Engineer: The target is a MarR family transcriptional regulator from Nonomuraea phyllanthi.

Target sequence: MVLNSLAAAEAAGLNATDYHALNLLDLTGPLTSGELAVRAGLTTGATTRLIDRLERGGHARRVPDPADRRKVMVESAGTPEGLIAAARNA

Starting binder sequence: SGRIRKALDDLADILAEAAGDSDAAIDIKVNVGIRLLNLAKRDDPSLSSKKIAKIKKSLLEYKALAIQPGVSAAEVRKAAEKIRRQFRALYQ

The predicted pose of the binder on its target:
Amino acid sequence: MVLNSLAAAEAAGLNATDYHALNLLDLTGPLTSGELAVRAGLTTGATTRLIDRLERGGHARRVPDPADRRKVMVESAGTPEGLIAAARNA
Amino acid sequence: SGRIRKALDDLADILAEAAGDSDAAIDIKVNVGIRLLNLAKRDDPSLSSKKIAKIKKSLLEYKALAIQPGVSAAEVRKAAEKIRRQFRALYQ
Repeated sequence: MVLNSLAAAEAAGLNATDYHALNLLDLTGPLTSGELAVRAGLTTGATTRLIDRLERGGHARRVPDPADRRKVMVESAGTPEGLIAAARNA
Repeated sequence: SGRIRKALDDLADILAEAAGDSDAAIDIKVNVGIRLLNLAKRDDPSLSSKKIAKIKKSLLEYKALAIQPGVSAAEVRKAAEKIRRQFRALYQ
């Protein structure tokens, strides 16, 4: 995963940190902002800005934690067509 | 849904023809597979989590194979066809 992450991030239109975080979400499933911060090695503020960028780009979304609706989870997002287009263009 | 199943089958085609692609291209294609599986589970929560985990493992094994120097197109196609069968079995 670490190999080629710069080139893969560029092809996906993301900086390397954002691409890495999206891959973490894909592999683990939804995480709280705090859990993502720990796994990505980021401060809480940097993580919030990262989540905002991913949401603006349509790569991730905030959803309620089904076990505790006071908590907010972050999950990866996308449409089937958009994902296939990315794979074809790589 | 039919859109996701079509996308999984299309991805299997893409993986089958990826011999000679750059390591970055292989990474993107495999990550799309992982993302499509997550979308499939979200769309239909009754899909087997165990089968999904096995397919994710197969996708990572495909990546490790496909980035090896000198890997044959036949080996890559064979690994991709295994993944296609797993995609189809997910919905059976």

Analyst: Every structure here, and every gain, loss or lack of change in binding, is computed rather than measured.

Engineer: With the starting binder as the reference, what does p.Arg42His in helix 2 do?

Analyst: Predicted binding is about the same. Arginine forms a salt bridge with target Glu75 and a hydrogen bond to the Ser76 backbone, but lies near the target's positive Arg61. Histidine hydrogen-bonds to both Arg61 and Glu75, so relief from repulsion may offset the lost attraction.

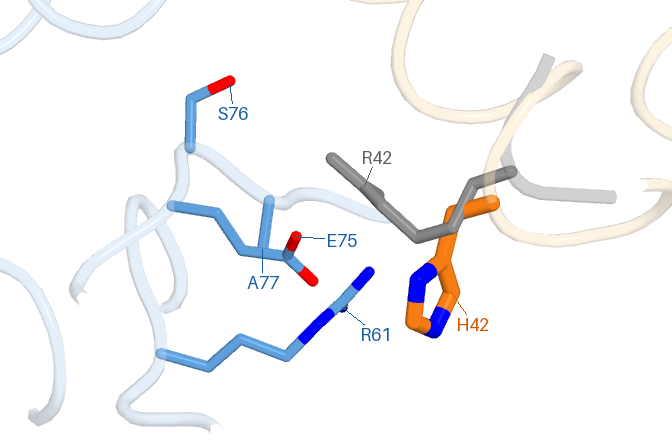
The p.Arg42His site, with the old side chain in gray, the new one in orange, and target Arg61, Glu75 and Ser76 in blue. These views use one predicted model apiece and draw its polar contacts as dashes; the text follows the consensus of the predictions, so the two can differ.

Engineer: How about p.Ile28Phe, earlier in that helix?

Analyst: The mutant is predicted to bind about as well as the reference. Isoleucine rests against target Ala8 and Ala90. The ring keeps Ala90 and trades Ala8 for Ala12, Ala86 and Ala87, but losses elsewhere include the hydrogen bond from binder Asn31 to target Asn23.

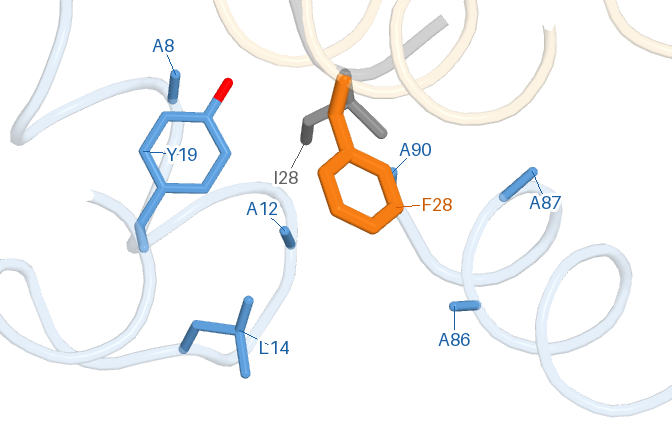
The p.Ile28Phe site among target Ala8, Ala12, Ala86, Ala87 and Ala90.

Engineer: And p.Ile4Asn/p.Asp10Arg in helix 1?

Analyst: Predicted binding hardly changes. Either residue at binder position 4 only grazes target Pro80. Position 10 stays against target Ile84, while its salt bridge with target Arg88 gives way to neighboring positive charges. That bridge appears dispensable in this setting.

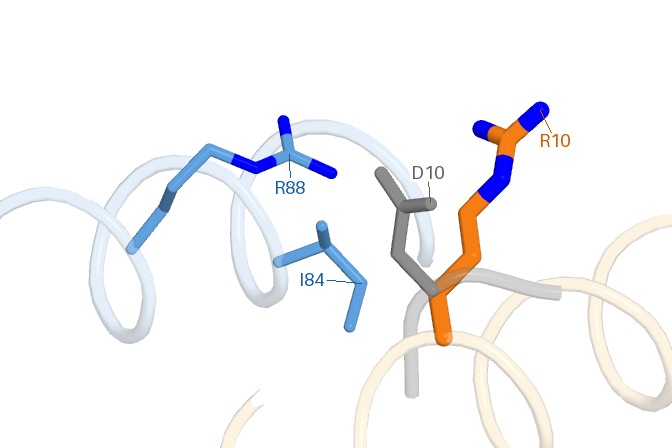
The p.Asp10Arg site beside target Ile84 and Arg88.

Engineer: What happens with p.Asp10Gln/p.Arg42Tyr?

Analyst: The pair is predicted to have little effect on binding. Binder Gln10 still touches target Ile84 but cannot form the salt bridge to Arg88, and binder Tyr42 finds no lasting partner to replace target Glu75. The contacts do not explain why these losses are tolerated.

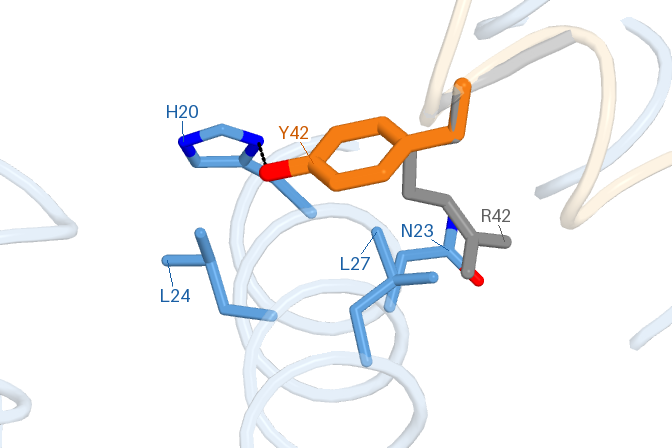
The p.Arg42Tyr site with target His20, Asn23, Leu24 and Leu27, the old binder overlaid on the new pose.

Engineer: What about p.Asn38Arg in helix 2?

Analyst: Predicted binding stays level. Asparagine hydrogen-bonds to the backbone of target Asp26, whereas the longer arginine lies against Asp26 and Gly29. Despite the opposite charges, no salt bridge appears, and this looks like an even exchange.

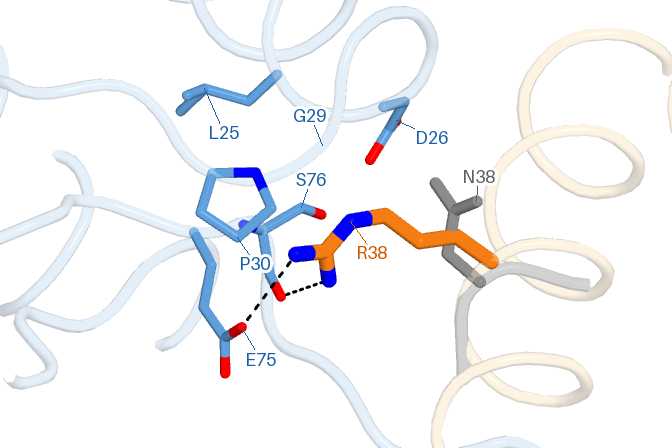
The p.Asn38Arg site near target Asp26 and Gly29.

Engineer: Does p.Lys29Arg, also in helix 2, make a difference?

Analyst: It is predicted to bind much like the reference. Lysine touches target Ala87 and Ala90. Arginine keeps the charge and the Ala87 contact, adding a hydrogen bond to that residue's backbone while letting go of Ala90.

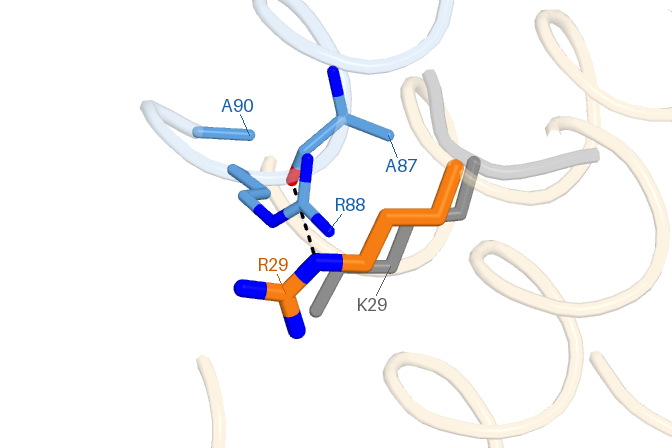
The p.Lys29Arg site with target Ala87, Arg88 and Ala90.

Engineer: How does p.Ile14Pro in helix 1 fare?

Analyst: Predicted binding is essentially unchanged. Isoleucine reaches target Ile84, Ala87 and Arg88, while proline retains only Ala87. Proline also tends to disrupt helices, so the tolerance is hard to explain, though a new contact between binder Leu11 and target Ile84 may compensate.

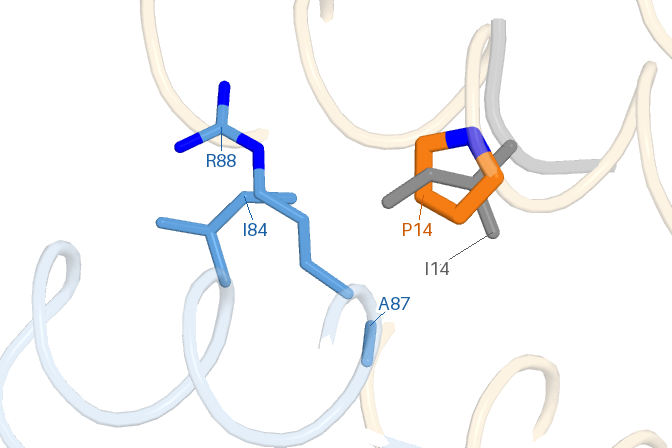
The p.Ile14Pro site facing target Ile84, Ala87 and Arg88.

Engineer: What comes of p.Ile4Val/p.Arg42Lys?

Analyst: This mutant is predicted to bind about equally well. Binder Val4 settles against target Pro80, which isoleucine only skims. Binder Lys42 loses the hydrogen bond to target Ser76 but preserves arginine's charge pattern, bridging to target Glu75 while sitting near Arg61.

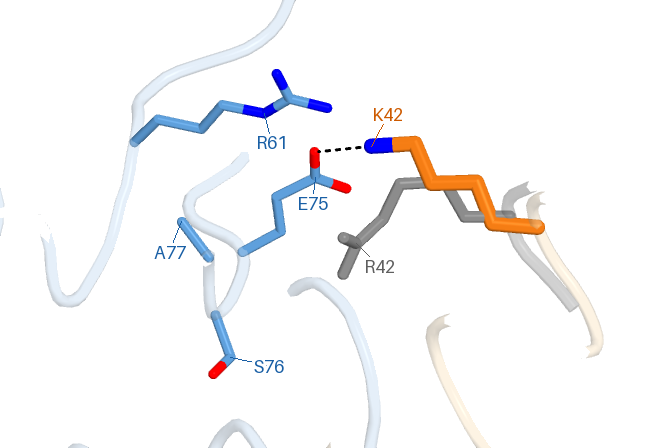
The p.Arg42Lys site with target Arg61, Glu75 and Ser76.

Engineer: And p.Ala7Val/p.Lys29Met, in helices 1 and 2?

Analyst: There is no appreciable change in predicted binding. Valine meets target Pro80 and Ile84 just as alanine does. Methionine loses lysine's contact with target Ala90 and only brushes Ala87. Small gains elsewhere, such as binder Leu11 against target Ile84, may balance that.

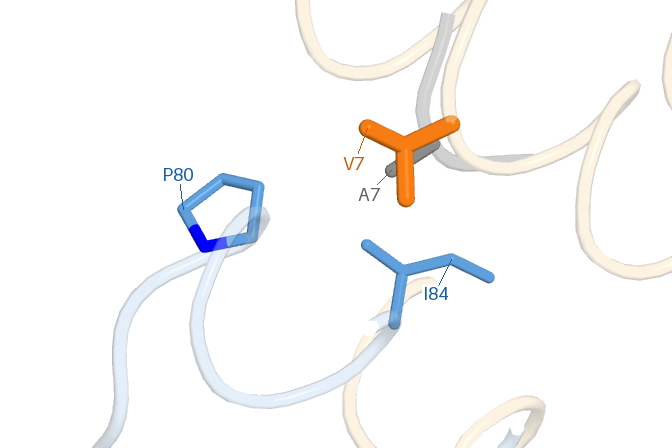
The p.Ala7Val site beside target Pro80 and Ile84.

Engineer: What does the negative charge of p.Asn38Asp do?

Analyst: Predicted binding remains similar, although the binder changes position. The hydrogen bond to the backbone of target Asp26 is replaced by one to target Tyr19, and binder Ala24 leaves target Ala7 and Ala8. A similar outcome can therefore conceal a different arrangement.

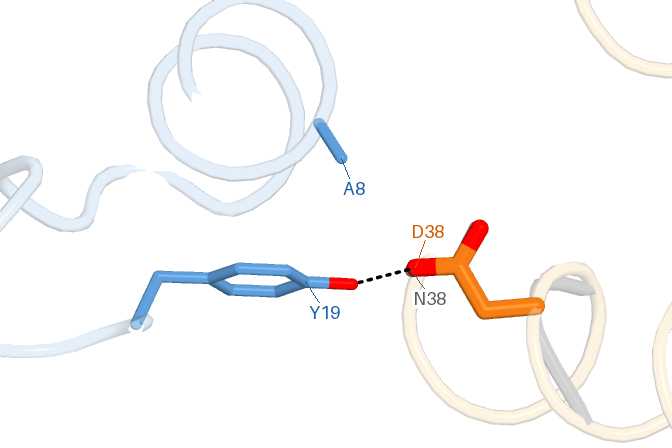
The p.Asn38Asp site with target Ala8 and Tyr19, the old binder superimposed on the new pose.

Engineer: What about p.Arg42Lys alone?

Analyst: It too is predicted to be about neutral for binding. This time lysine has no persistent target partner, so the salt bridge to target Glu75 disappears. Together with the histidine and tyrosine mutants, this suggests that the reference depends little on binder position 42.

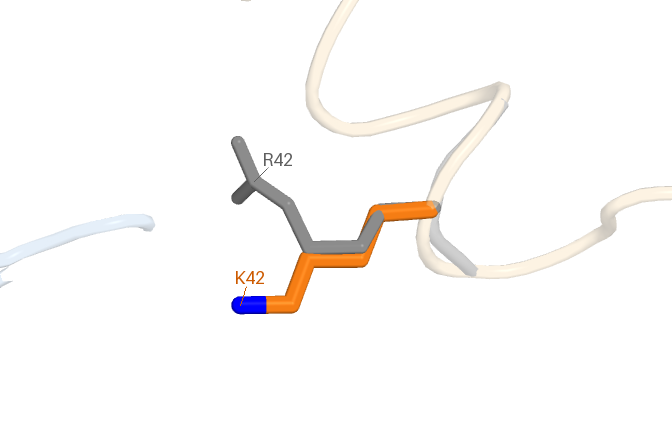
The p.Arg42Lys site, with the old binder overlaid on the new pose and no target residue near enough to draw.

Engineer: How does p.Lys56Leu in helix 3 turn out?

Analyst: Predicted binding holds steady, and the starting binder remains the reference. Lysine has only a glancing contact with target Asp26, and leucine makes no sustained contact, so there is probably little to lose.

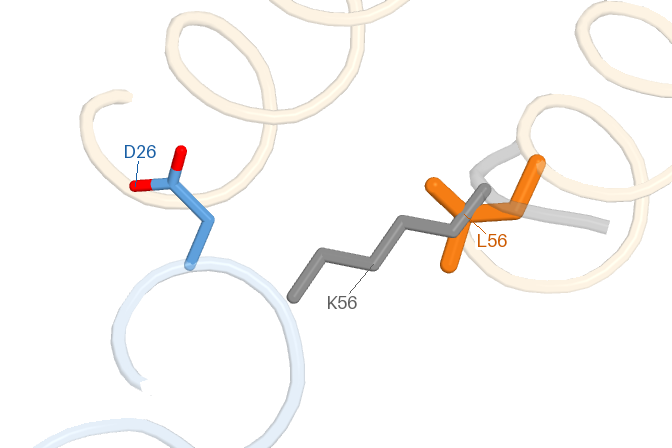
The p.Lys56Leu site with target Asp26.

Engineer: What is the effect of p.Leu39Glu in helix 2?

Analyst: Predicted binding is stronger, and this mutant becomes the reference. Leucine leans on target Pro80, whereas glutamate lightly approaches Ser76, Ala77 and Gly78. Binder Arg35 gains contacts with target Leu22 and Ser76, and binder Ile28 with target Ala12. A polar side chain may suit the backbone along this strand and loop, but its own contacts are faint, so the benefit could be indirect.

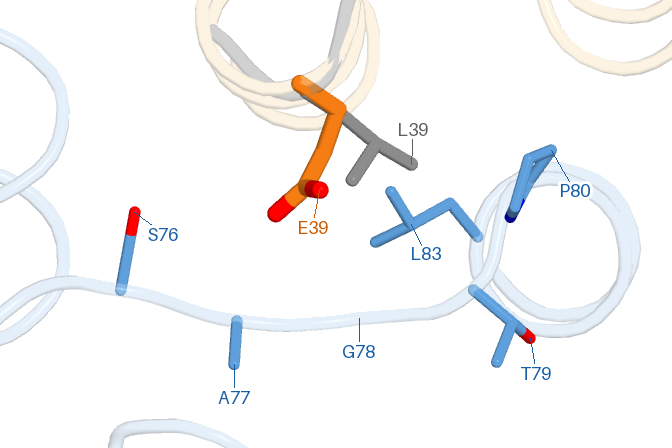
The p.Leu39Glu site alongside target Ser76, Ala77, Gly78 and Pro80.

Engineer: With Glu39 carried forward in the binder, what does p.Ile28Phe do?

Analyst: Here it is predicted to impair binding, so isoleucine stays. In this reference, isoleucine nestles among target Ala8, Ala11, Ala12 and Ala90. Phenylalanine gives up Ala8 and Ala11 and reaches Tyr19, Ala86 and Ala87. The same mutation is neutral in the starting binder, perhaps because there it displaces a less snugly fitted isoleucine.

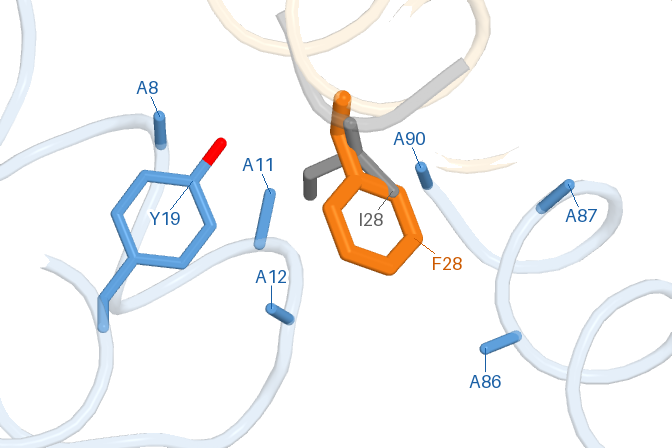
The p.Ile28Phe site with target Ala8, Ala11, Ala12, Tyr19 and Ala90.

Engineer: How about p.Asp27Glu/p.Ile34Leu, both in helix 2?

Analyst: The mutant is predicted to bind far better and becomes the reference. Binder Glu27 keeps aspartate's hydrogen bond to target Tyr19 and now lies against that tyrosine instead of Ala8. Binder Leu34 fits against target Asp26 and Leu27, where isoleucine only grazes Asp26. Binder Asn38 and Glu39 also gain hydrogen bonds to the backbones of target Leu25 and Gly78, respectively, though binder Ile28 loses target Ala11 and Ala12. Extra reach and different branching may seat the helix better, but neither mutation can be credited alone.

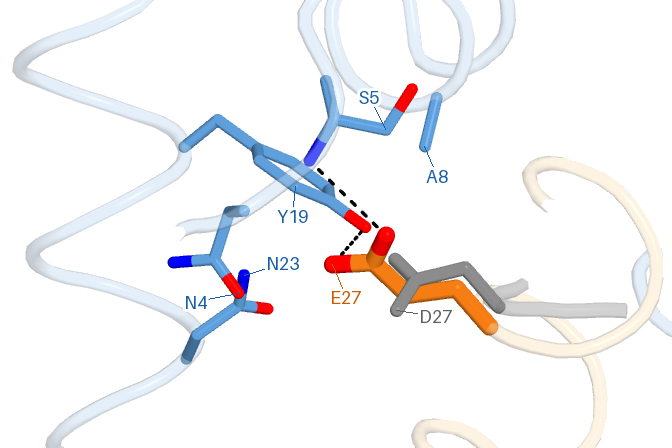
The p.Asp27Glu site near target Ala8, Tyr19 and Asn23.

Engineer: On that reference, what does p.Arg35Trp in helix 2 do?

Analyst: Predicted binding is far weaker. Arginine forms a salt bridge with target Asp26 and touches Leu22, Ser76, Ala77 and Leu83. Tryptophan keeps only Leu83, the binder shifts, and its Glu27 parts from target Tyr19. A rigid, uncharged ring apparently cannot replace the long, positive side chain.

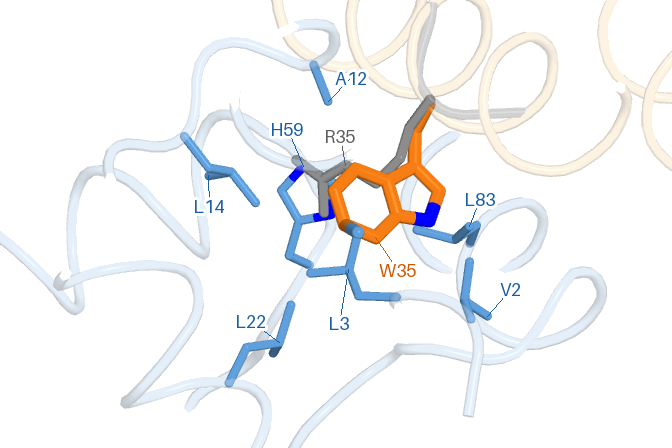
The p.Arg35Trp site with target Leu22, His59 and Leu83, the old binder overlaid on the new pose.

Engineer: And p.Ile4Trp in helix 1?

Analyst: It is predicted to bind much worse. Tryptophan presses against target Thr79 and Pro80, where isoleucine hardly reaches Pro80. However, binder Leu36 loses target Pro80, and binder Glu27 loses target Tyr19. Since asparagine and valine are tolerated in earlier paired mutants, the added bulk may be what unsettles helix 2.

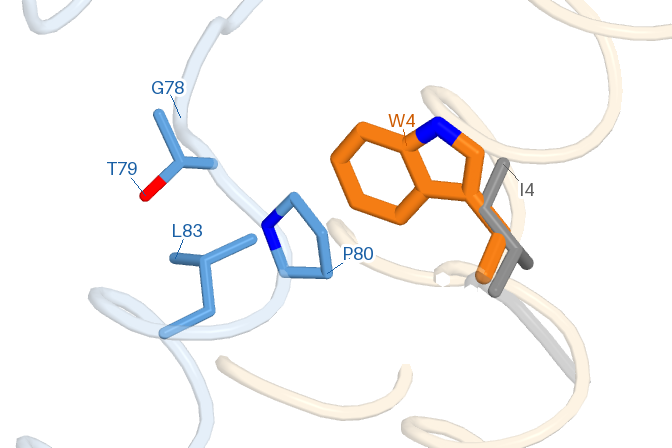
The p.Ile4Trp site beside target Thr79 and Pro80.

Engineer: What happens with p.Ala7Lys/p.Lys29Arg?

Analyst: The pair is predicted to impair binding severely. Binder Lys7 keeps alanine's contact with target Ile84 but loses Pro80, while binder Arg29 again trades target Ala90 for a backbone hydrogen bond to Ala87. Binder Arg3 also leaves target Pro80, and binder Asp10 leaves target Ile84 and Arg88. A long, charged residue at position 7 may fit poorly on this nonpolar patch, but p.Lys29Arg is known to be neutral only in the starting binder, so the cause is uncertain.

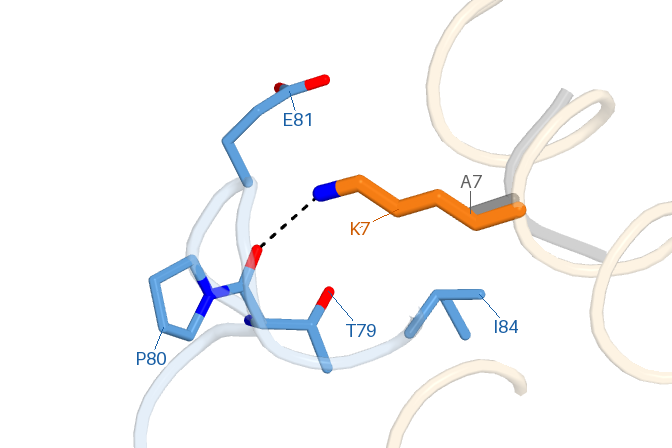
The p.Ala7Lys site with target Pro80, Glu81 and Ile84.

Engineer: What about p.Arg35Gly?

Analyst: Predicted binding is much weaker, and the reference stands. Without a side chain, this position loses its salt bridge and retains only faint contact with target Asp26 and Leu83. The hydrogen bond from binder Glu27 to target Tyr19 also goes. As with tryptophan, losing arginine's combination of reach and charge is the likely cause.

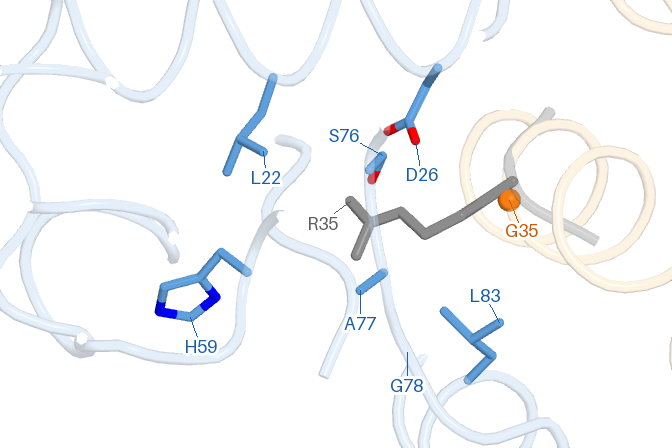
The p.Arg35Gly site among target Leu22, Asp26, Ser76, Ala77 and Leu83.

Engineer: Which design is best overall?

Analyst: It is the one carrying p.Asp27Glu/p.Ile34Leu/p.Leu39Glu, which is predicted to bind far better than the starting binder, with a confidently modelled interface.

Final binder sequence: SGRIRKALDDLADILAEAAGDSDAAIEIKVNVGLRLLNEAKRDDPSLSSKKIAKIKKSLLEYKALAIQPGVSAAEVRKAAEKIRRQFRALYQ

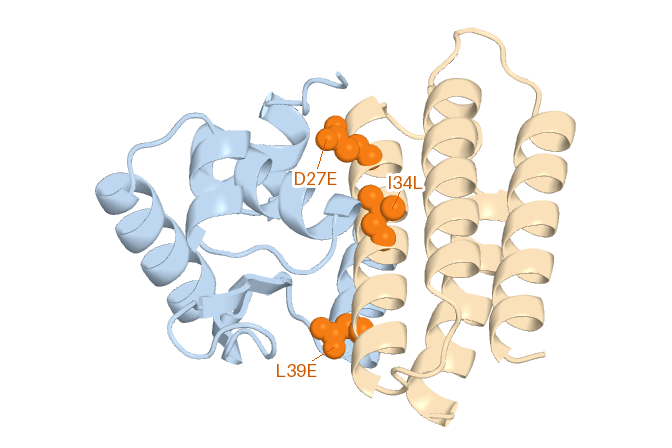
The whole final complex, with the target in pale blue, the binder in pale orange, and the side chains from p.Asp27Glu/p.Ile34Leu/p.Leu39Glu as orange spheres.

Engineer: So what does this target want from a binder?

Analyst: The predictions favor an interface built around binder helix 2, with Arg35 pairing with target Asp26 and lying against target Leu22 and Leu83. They favor binder Glu27 and Leu34 together, the first meeting target Tyr19 and the second target Asp26 and Leu27. At binder position 39 they prefer glutamate to leucine, and in the final model it forms a salt bridge with target Arg61 and a hydrogen bond to the Gly78 backbone.

Nonpolar side chains fill out the interface: binder Ile28 meets target Ala8 and Ala90, and the small binder Ala7 meets target Pro80 and Ile84. Binder Val32 and Leu36 cover target Leu83, and binder Asn31 hydrogen-bonds to target Tyr19 and Asn23, though no mutant tests these positions. Binder positions 10, 14, 29, 38, 42 and 56 accept the substitutions tried, at least in the starting design.

The predictions argue against replacing binder Arg35, against large aromatic residues at positions 4 and 28, and against combining lysine at 7 with arginine at 29. They favor side chains that fit their own site while preserving the contacts along the rest of the helix.